# Fitting an antibody to a DUF448 domain-containing protein

The surface this antibody covers is made of short helices and neighbouring loops, with exposed leucines and threonines set among arginines and aspartates. It belongs to a DUF448 domain-containing protein from Cellulomonadaceae, and the sequence here may be just one domain of it.

Target sequence: MSTHVPIRSCVGCRTKDRRSALVRLVIDHRSDDHPVVTVDRSACAPGRGVWVHEHPRCLDRALTTRAFPRGLRTTRAVDLSQVTEWLHTIRR

Starting antibody Fv: VH: QVQLVQSEAEVKKPGSSVKVSCKASGGTSSYNLISWVRQAPGQGLEWMGGILPIFGATNYAQKFQGRVTITADKSTSTAYMELSSLRSEDTAVYYCAREDNSRVLYPYSGLAYWGQGTLVTVSS VL: DIQMTQSPSSLSASVGDRVTITCRASQSISEGANWYQQKPGKAPKLLIYAASNLQSGVPSRFSGSGSGTDFTLTISSLQPEDFATYYCQQSYDQPTTFGQGTKVEIK

Backbone model:
Amino acid sequence: MSTHVPIRSCVGCRTKDRRSALVRLVIDHRSDDHPVVTVDRSACAPGRGVWVHEHPRCLDRALTTRAFPRGLRTTRAVDLSQVTEWLHTIRR
Amino acid sequence: QVQLVQSEAEVKKPGSSVKVSCKASGGTSSYNLISWVRQAPGQGLEWMGGILPIFGATNYAQKFQGRVTITADKSTSTAYMELSSLRSEDTAVYYCAREDNSRVLYPYSGLAYWGQGTLVTVSS
Amino acid sequence: DIQMTQSPSSLSASVGDRVTITCRASQSISEGANWYQQKPGKAPKLLIYAASNLQSGVPSRFSGSGSGTDFTLTISSLQPEDFATYYCQQSYDQPTTFGQGTKVEIK
Repeated sequence: MSTHVPIRSCVGCRTKDRRSALVRLVIDHRSDDHPVVTVDRSACAPGRGVWVHEHPRCLDRALTTRAFPRGLRTTRAVDLSQVTEWLHTIRR
Repeated sequence: QVQLVQSEAEVKKPGSSVKVSCKASGGTSSYNLISWVRQAPGQGLEWMGGILPIFGATNYAQKFQGRVTITADKSTSTAYMELSSLRSEDTAVYYCAREDNSRVLYPYSGLAYWGQGTLVTVSS
Repeated sequence: DIQMTQSPSSLSASVGDRVTITCRASQSISEGANWYQQKPGKAPKLLIYAASNLQSGVPSRFSGSGSGTDFTLTISSLQPEDFATYYCQQSYDQPTTFGQGTKVEIK
């Protein structure tokens, strides 16, 4: 009966796609000074998330446009060090 | 104080390339977006592209896609913009400009620091 | 691309006047508007960021307001050093785009 699949927008390219084609990022508040943006591959972490294609173009645009802190609705600066590690594995 | 110092003015022939440098001093951070903005004589400001050096992330305005390459050398705190296949309408002052962020990103920011500009003249 | 339309394109004013410049975005940009001042032969100078935040070192006679699509730069009492060209900019999405500029001249 249901062929409905969850649809989310990529914060990089601003196009919609199946949730399964996107990677979720969330804020982890367990850190000391700044909230840490973490990659949530299981899409099970609590809280507000944003979605992005795991492609260089989408990631580049999301980073240079500040899409992650803006989409996560934080007014505080966020730590992207875990995103840095993730991008290293993507870019080689 | 943050200062952005650009390379000297250049005169170029049509069809050639130009590479403009932008050296940052005084409290640089690789998390700060560095943008390149040009201004043709008597005209407004036009963004060409930008780079976030810590990630190597770049984005270019569609108008310049394929002709512009922006790079950064974190060890020297220097960004570069190379524009190829120059035409007479590329005659402009080219500025580098930088946000005022630390190693973290804020939701909104402006271009707080500007280089002095580099005049590129394209003529035969 | 998000277009930024400034109004007016030029204006004449006297020292002491209250000056208002407006900028309209072609779609909502939330608070992602910035304002710059540029004098001839000089690089632009950031005045206002994120719609209403005064940049450090900028005189308090400059103020910004707006959210969504309509933004305003106000100079409460124009000074001789304020005769310049002013640009709005959206930094919400890339390509970031500038308004066409507003030239403020001596009356």

Numbering runs sequentially along each chain and follows no antibody scheme. All structures and binding outcomes below come from computation, and none is measured.

At the start, heavy-chain CDR-H2 lies against target L63, L80, T84 and L87. CDR-H3 reaches target R66, R70 and A77 through L80, while light-chain CDR-L3 meets target R14, R61, T64, T65 and R70. Each mutant is compared with the parent sequence, meaning the best design so far.

## Heavy-chain P107Y and light-chain D93I

Heavy-chain P107 grazes the target around P69 and R70, and light-chain D93 forms salt bridges with target R14 and R61. What happens when they become tyrosine and isoleucine?

Computed binding goes down sharply, and neither change is kept. No reliable pose emerges. Isoleucine cannot pair with arginine, which may explain the loss, though the tyrosine could contribute.

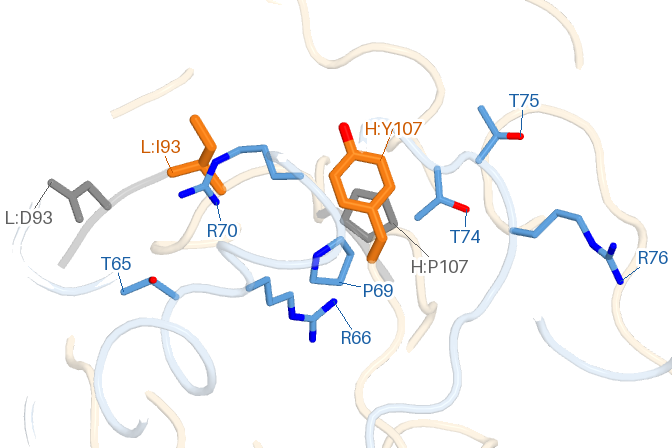
Heavy-chain P107Y and light-chain D93I, with old side chains in gray, new ones in orange and target residues, including R66, P69 and R70, in blue. Dashes in these pictures mark polar contacts in a single prediction; the description keeps to bonds found in a majority of the models.

## Heavy-chain L33K and Y108L

Heavy-chain L33 rests against target T64, and heavy-chain Y108 against target R70. How do lysine and leucine fare in their places?

This mutant is expected to be a much weaker binder and is dropped. Its placement is uncertain, but lysine may be unwelcome near an arginine-rich surface, and leucine offers target R70 no aromatic face.

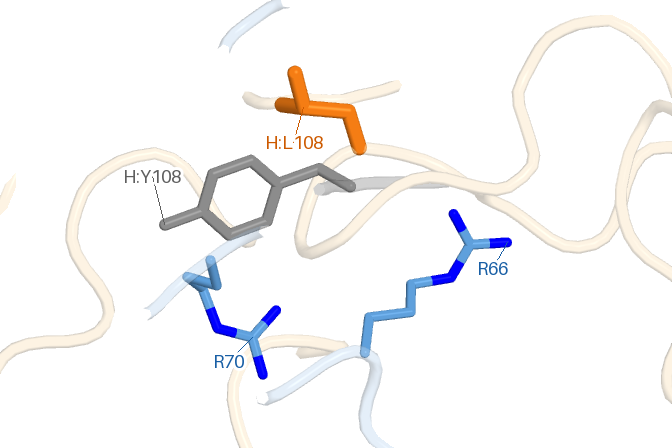
Heavy-chain Y108L with target R66 and R70.

## Heavy-chain E99Y and N101Q

Heavy-chain E99 makes a salt bridge with target R66, while heavy-chain N101 has no lasting contact. What follows from changing them to tyrosine and glutamine?

Computed binding goes far down, so the parent sequence stays. The complex cannot be modelled with confidence. The lost charge pair is a plausible cause, although the two changes are not separated.

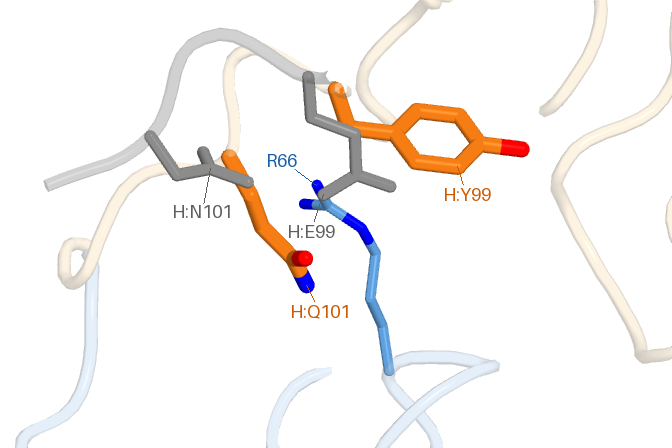
Heavy-chain E99Y and N101Q with target R66.

## Heavy-chain G56P and L105Y

Heavy-chain G56 only brushes target R91, and heavy-chain L105 sits against target L80. What do proline and tyrosine do here?

Computed binding goes up, and both changes enter the parent sequence. The proline's backbone hydrogen-bonds to target R91, the tyrosine meets target P69, and heavy-chain L52 gains contact with target T64. Proline may steady its loop while the ring reaches more surface; either could account for the gain.

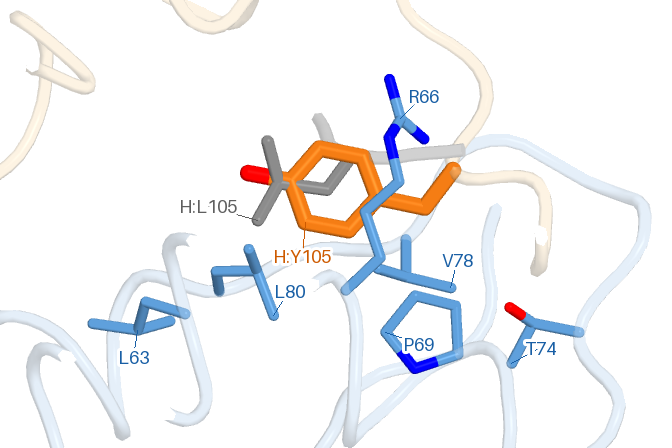
Heavy-chain L105Y with target L63, P69 and L80.

## Heavy-chain L33N and Y106W

Heavy-chain L33 touches target T64, and the backbone of heavy-chain Y106 hydrogen-bonds to target R66. Which way do asparagine and tryptophan move the prediction?

The mutant is expected to be a weaker binder and is set aside, with no dependable pose to inspect. Asparagine may be too polar to replace leucine, or tryptophan may crowd the backbone bond.

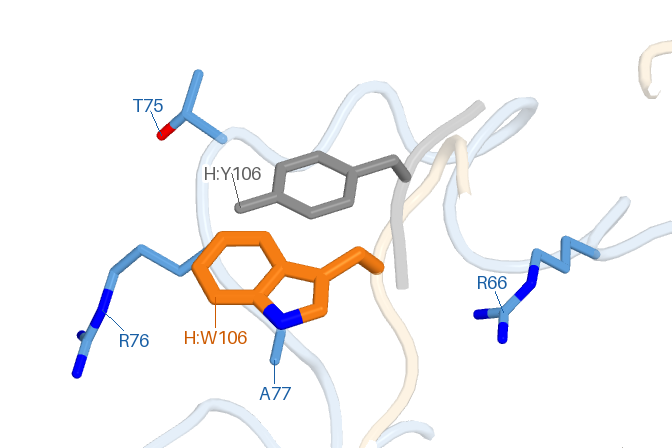
Heavy-chain Y106W with target R66, R76 and A77.

## Heavy-chain Y105K

Heavy-chain Y105 lies against target P69. What if it alone changes, to lysine?

Computed binding goes down steeply, and tyrosine stays. The new contacts are uncertain, but a positive charge probably suits neither the nonpolar residues here nor nearby target R66.

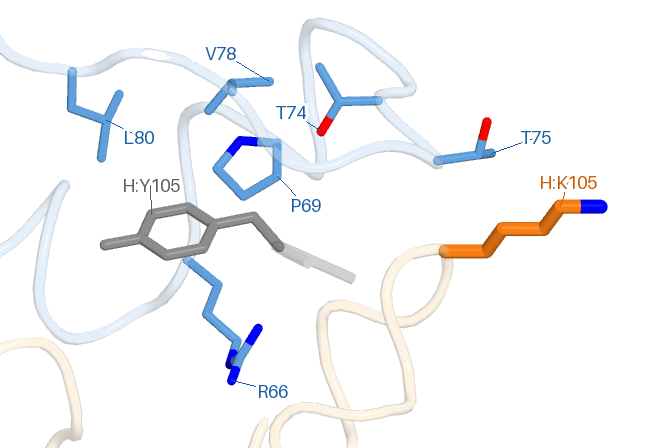
Heavy-chain Y105K with target R66, P69 and L80.

## Heavy-chain P107W

Heavy-chain P107 now leans on target R70 and hydrogen-bonds to it through the backbone. How does tryptophan compare?

Computed binding is essentially unchanged, and the parent sequence keeps proline. Tryptophan still touches target R70 but lacks the hydrogen bond. The position appears to have room for bulk without rewarding it.

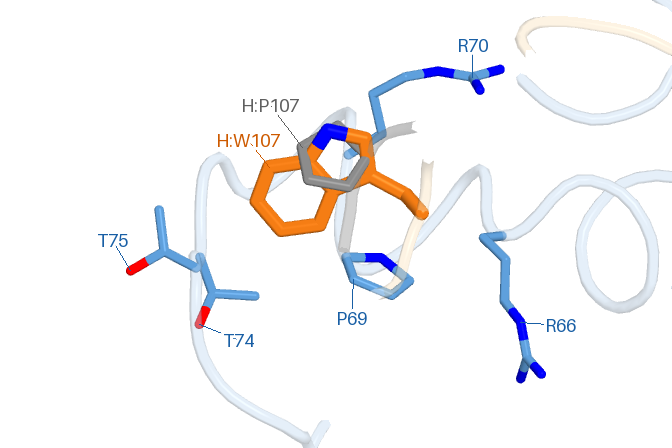
Heavy-chain P107W with target P69, R70 and T74.

## Heavy-chain Y105A and light-chain D93E

Heavy-chain Y105 contacts target P69, while light-chain D93 touches target R14 and pairs with target R61. What comes of alanine and glutamate at these positions?

A far weaker binder is expected, and both changes are discarded. No trustworthy pose is available. Alanine probably leaves nonpolar surface uncovered, and glutamate, though still acidic, may be too long for the original salt bridge.

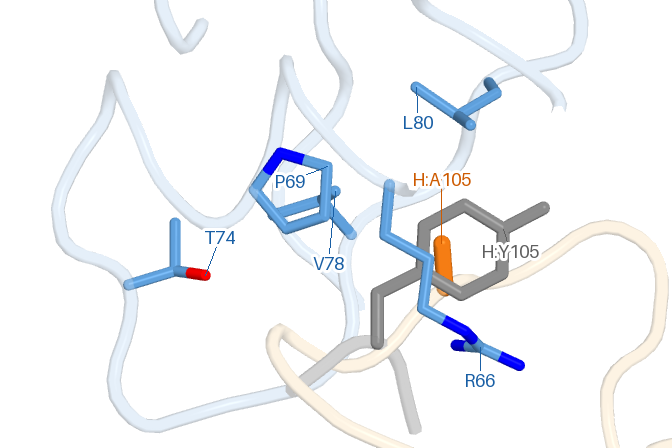
Heavy-chain Y105A with target P69, V78 and L80.

## Heavy-chain F55E

Heavy-chain F55 nestles among target L63, L80, T84 and L87. What does a change to glutamate bring?

Computed binding goes down, so phenylalanine remains. The mutant's position is unresolved, but the likely cost is trading a nonpolar ring for a charge that leucines cannot satisfy.

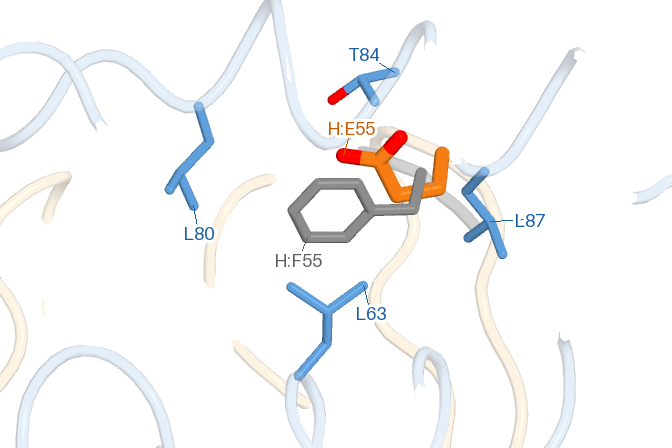
Heavy-chain F55E with target L63, L80, T84 and L87.

## Light-chain S91Y

Light-chain S91 makes only glancing contact with target R70. Does a tyrosine here matter?

The mutant is expected to be a stronger binder and becomes the parent sequence. The tyrosine itself scarcely reaches target R70, so its own contacts do not explain the gain. Elsewhere, heavy-chain V104 meets target H34, heavy-chain Y106 meets target A77, and heavy-chain Y105 bonds backbone to backbone with target V78. The new ring may help position CDR-H3.

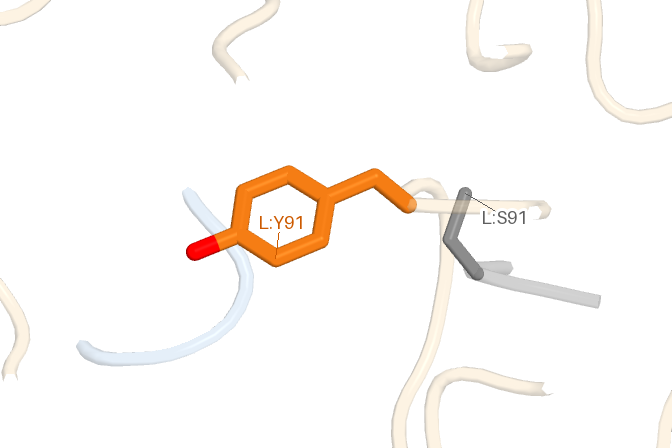
Light-chain S91Y, with no target residue near enough to be drawn.

## Heavy-chain Y105L and light-chain Y91F

Heavy-chain Y105 now touches target L80 and bonds to the backbone of target V78, while light-chain Y91 skims target R70. How do leucine and phenylalanine perform instead?

Computed binding goes down, and both tyrosines stay. Leucine keeps both contacts and adds target R66, and phenylalanine grazes target R66 and R70. These contacts leave the decline unexplained; either the missing heavy-chain ring or the missing light-chain hydroxyl could matter.

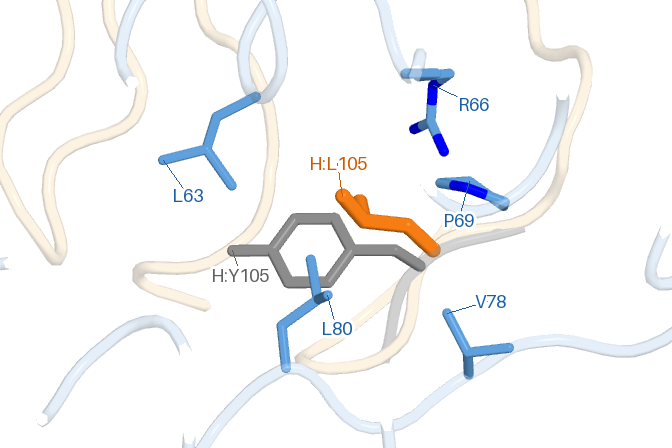
Heavy-chain Y105L with target R66, V78 and L80.

## Heavy-chain N32A

Heavy-chain N32 has no consistent contact with the target. What is the effect of trimming it to alanine?

Computed binding goes up, and the change is carried forward. Alanine hardly reaches target R66, but the interface rearranges: heavy-chain Y31 gains a backbone hydrogen bond to target R66 and contact with target T84, and heavy-chain N59 hydrogen-bonds to target R61. Some contacts with target L63, T64 and A77 are lost. The benefit is probably indirect, through the shape of CDR-H1.

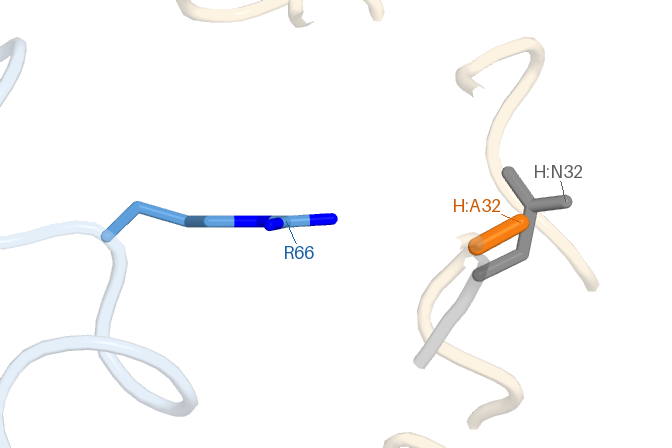
Heavy-chain N32A with target R66.

## Heavy-chain P107G

In this parent sequence, heavy-chain P107 rests on target T75 and R76. What happens with glycine?

The mutant is expected to be a much weaker binder, so proline is retained. The pose shifts, glycine only brushes target R66 and R70, and heavy-chain R103 loses its backbone bond with target L80, among other exchanges of contacts. Since tryptophan is tolerated in an earlier parent sequence, the trouble may be glycine's flexibility and lack of a side chain.

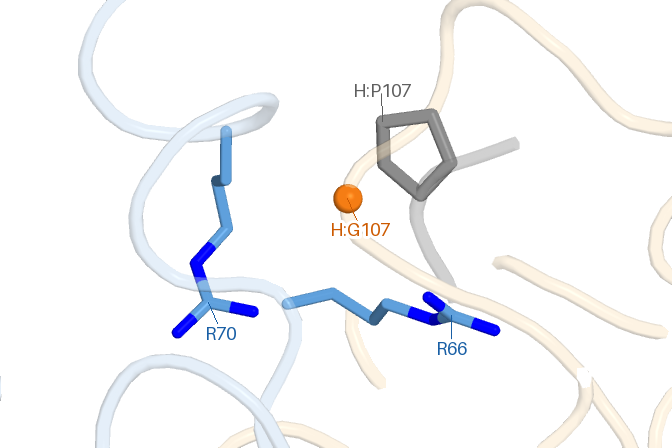
Heavy-chain P107G with target R66 and R70.

## Heavy-chain V104Y

Heavy-chain V104 sits against target H34. How does the larger tyrosine fare?

A stronger binder is expected, and the parent sequence takes the change. Tyrosine keeps target H34 and also covers target A77, V78 and D79, suggesting that a broad ring spans these loops better. Heavy-chain L33 and A57 regain target T64 and L63, while heavy-chain Y31 and N59 lose their recent contacts.

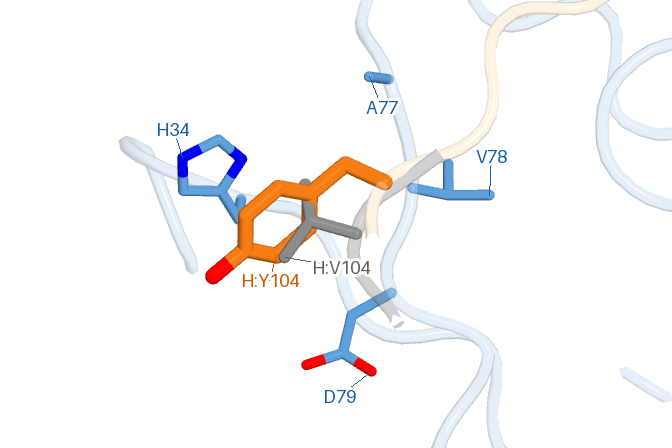
Heavy-chain V104Y with target H34, A77, V78 and D79.

## Heavy-chain L52I and Y105W

Heavy-chain L52 touches target L63 and T64, and heavy-chain Y105 touches target L80 while bonding to the backbone of target V78. What do isoleucine and tryptophan make of these sites?

Computed binding goes up, and both are kept. Isoleucine has the same partners as leucine. Tryptophan preserves the tyrosine's contacts and adds target L63, R66 and P69. Its larger ring plausibly fills this site better, though neither change is tested alone.

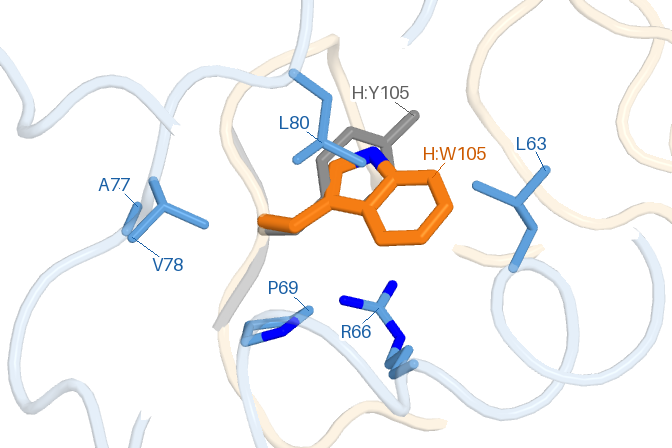
Heavy-chain Y105W with target L63, R66, P69, V78 and L80.

## Heavy-chain E99A and light-chain D93Q

Heavy-chain E99 and light-chain D93 form salt bridges with target R66 and R61, respectively. What if they become alanine and glutamine?

Computed binding goes down a long way, and both acids stay. The antibody adopts a different pose, where alanine has no stable contact and glutamine lies against target R91 and R92. The salt bridges may help set the orientation, though their separate roles are unknown.

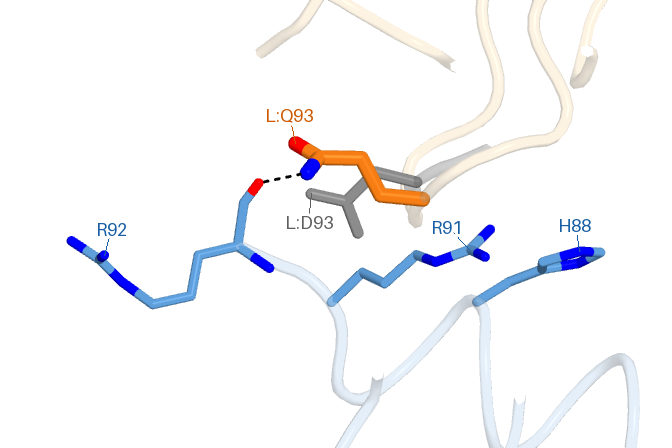
Light-chain D93Q with target H88, R91 and R92.

## Heavy-chain F55E and Y104T

Heavy-chain F55 contacts target L63, T84 and L87, and heavy-chain Y104 contacts target H34 and D79. Where do glutamate and threonine take the design?

This mutant is expected to be a far weaker binder and is not kept. It has no convincing pose. Glutamate is already unfavorable alone, and removing a second ring probably adds to the cost.

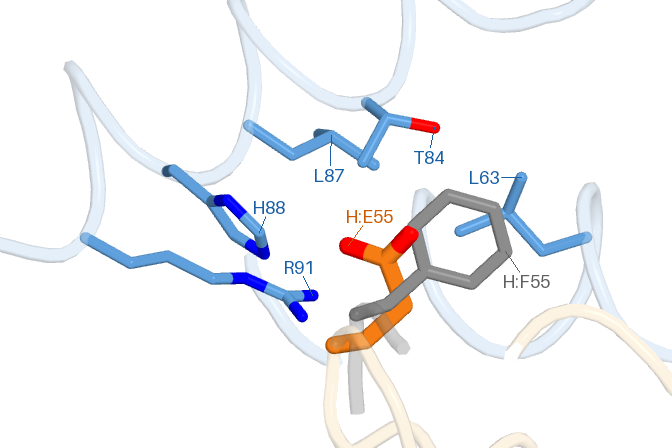
Heavy-chain F55E with target L63, T84 and L87.

## The resulting design

The best design is the mutant that adds heavy-chain L52I and Y105W. Relative to the start, it carries heavy-chain N32A, L52I, G56P, V104Y and L105W with light-chain S91Y, and it is expected to be a much stronger binder, with a confidently modelled interface.

Final sequence: VH: QVQLVQSEAEVKKPGSSVKVSCKASGGTSSYALISWVRQAPGQGLEWMGGIIPIFPATNYAQKFQGRVTITADKSTSTAYMELSSLRSEDTAVYYCAREDNSRYWYPYSGLAYWGQGTLVTVSS VL: DIQMTQSPSSLSASVGDRVTITCRASQSISEGANWYQQKPGKAPKLLIYAASNLQSGVPSRFSGSGSGTDFTLTISSLQPEDFATYYCQQYYDQPTTFGQGTKVEIK

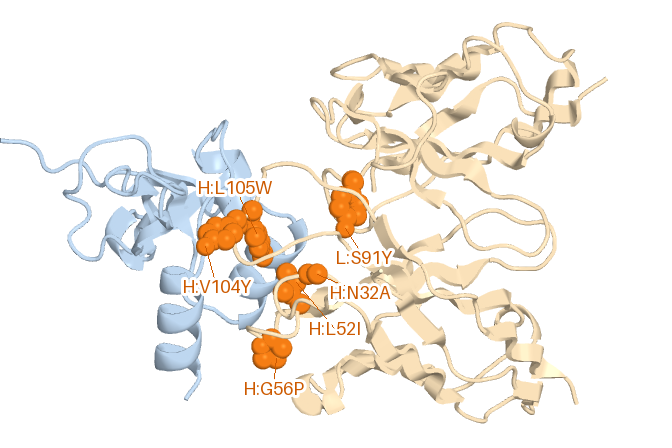
The whole final complex, with the target in pale blue, the binder in pale orange and side chains that differ from the start as orange spheres.

## What this target wants from a binder

The predictions favor aromatic side chains at the heart of the interface: heavy-chain F55 on target L63, T84 and L87, heavy-chain W105 among target L63, R66, P69 and L80, and heavy-chain Y104 against target H34 and D79. Backbone hydrogen bonds tie CDR-H3 to target V78 and L80.

They also favor keeping heavy-chain E99 opposite target R66, light-chain D93 opposite target R61, and nonpolar heavy-chain L33 on target T64, although that evidence comes entirely from paired changes. Alanine at heavy-chain 32 and tyrosine at light-chain 91 each raise computed binding with little direct contact, perhaps by shaping the loops.

The predictions argue against glutamate at heavy-chain 55, lysine at heavy-chain 105 and glycine at heavy-chain 107, each unfavorable on its own. Less certainly, they discourage shrinking the rings at heavy-chain 104 and 105 or removing the acids that face the target's arginines.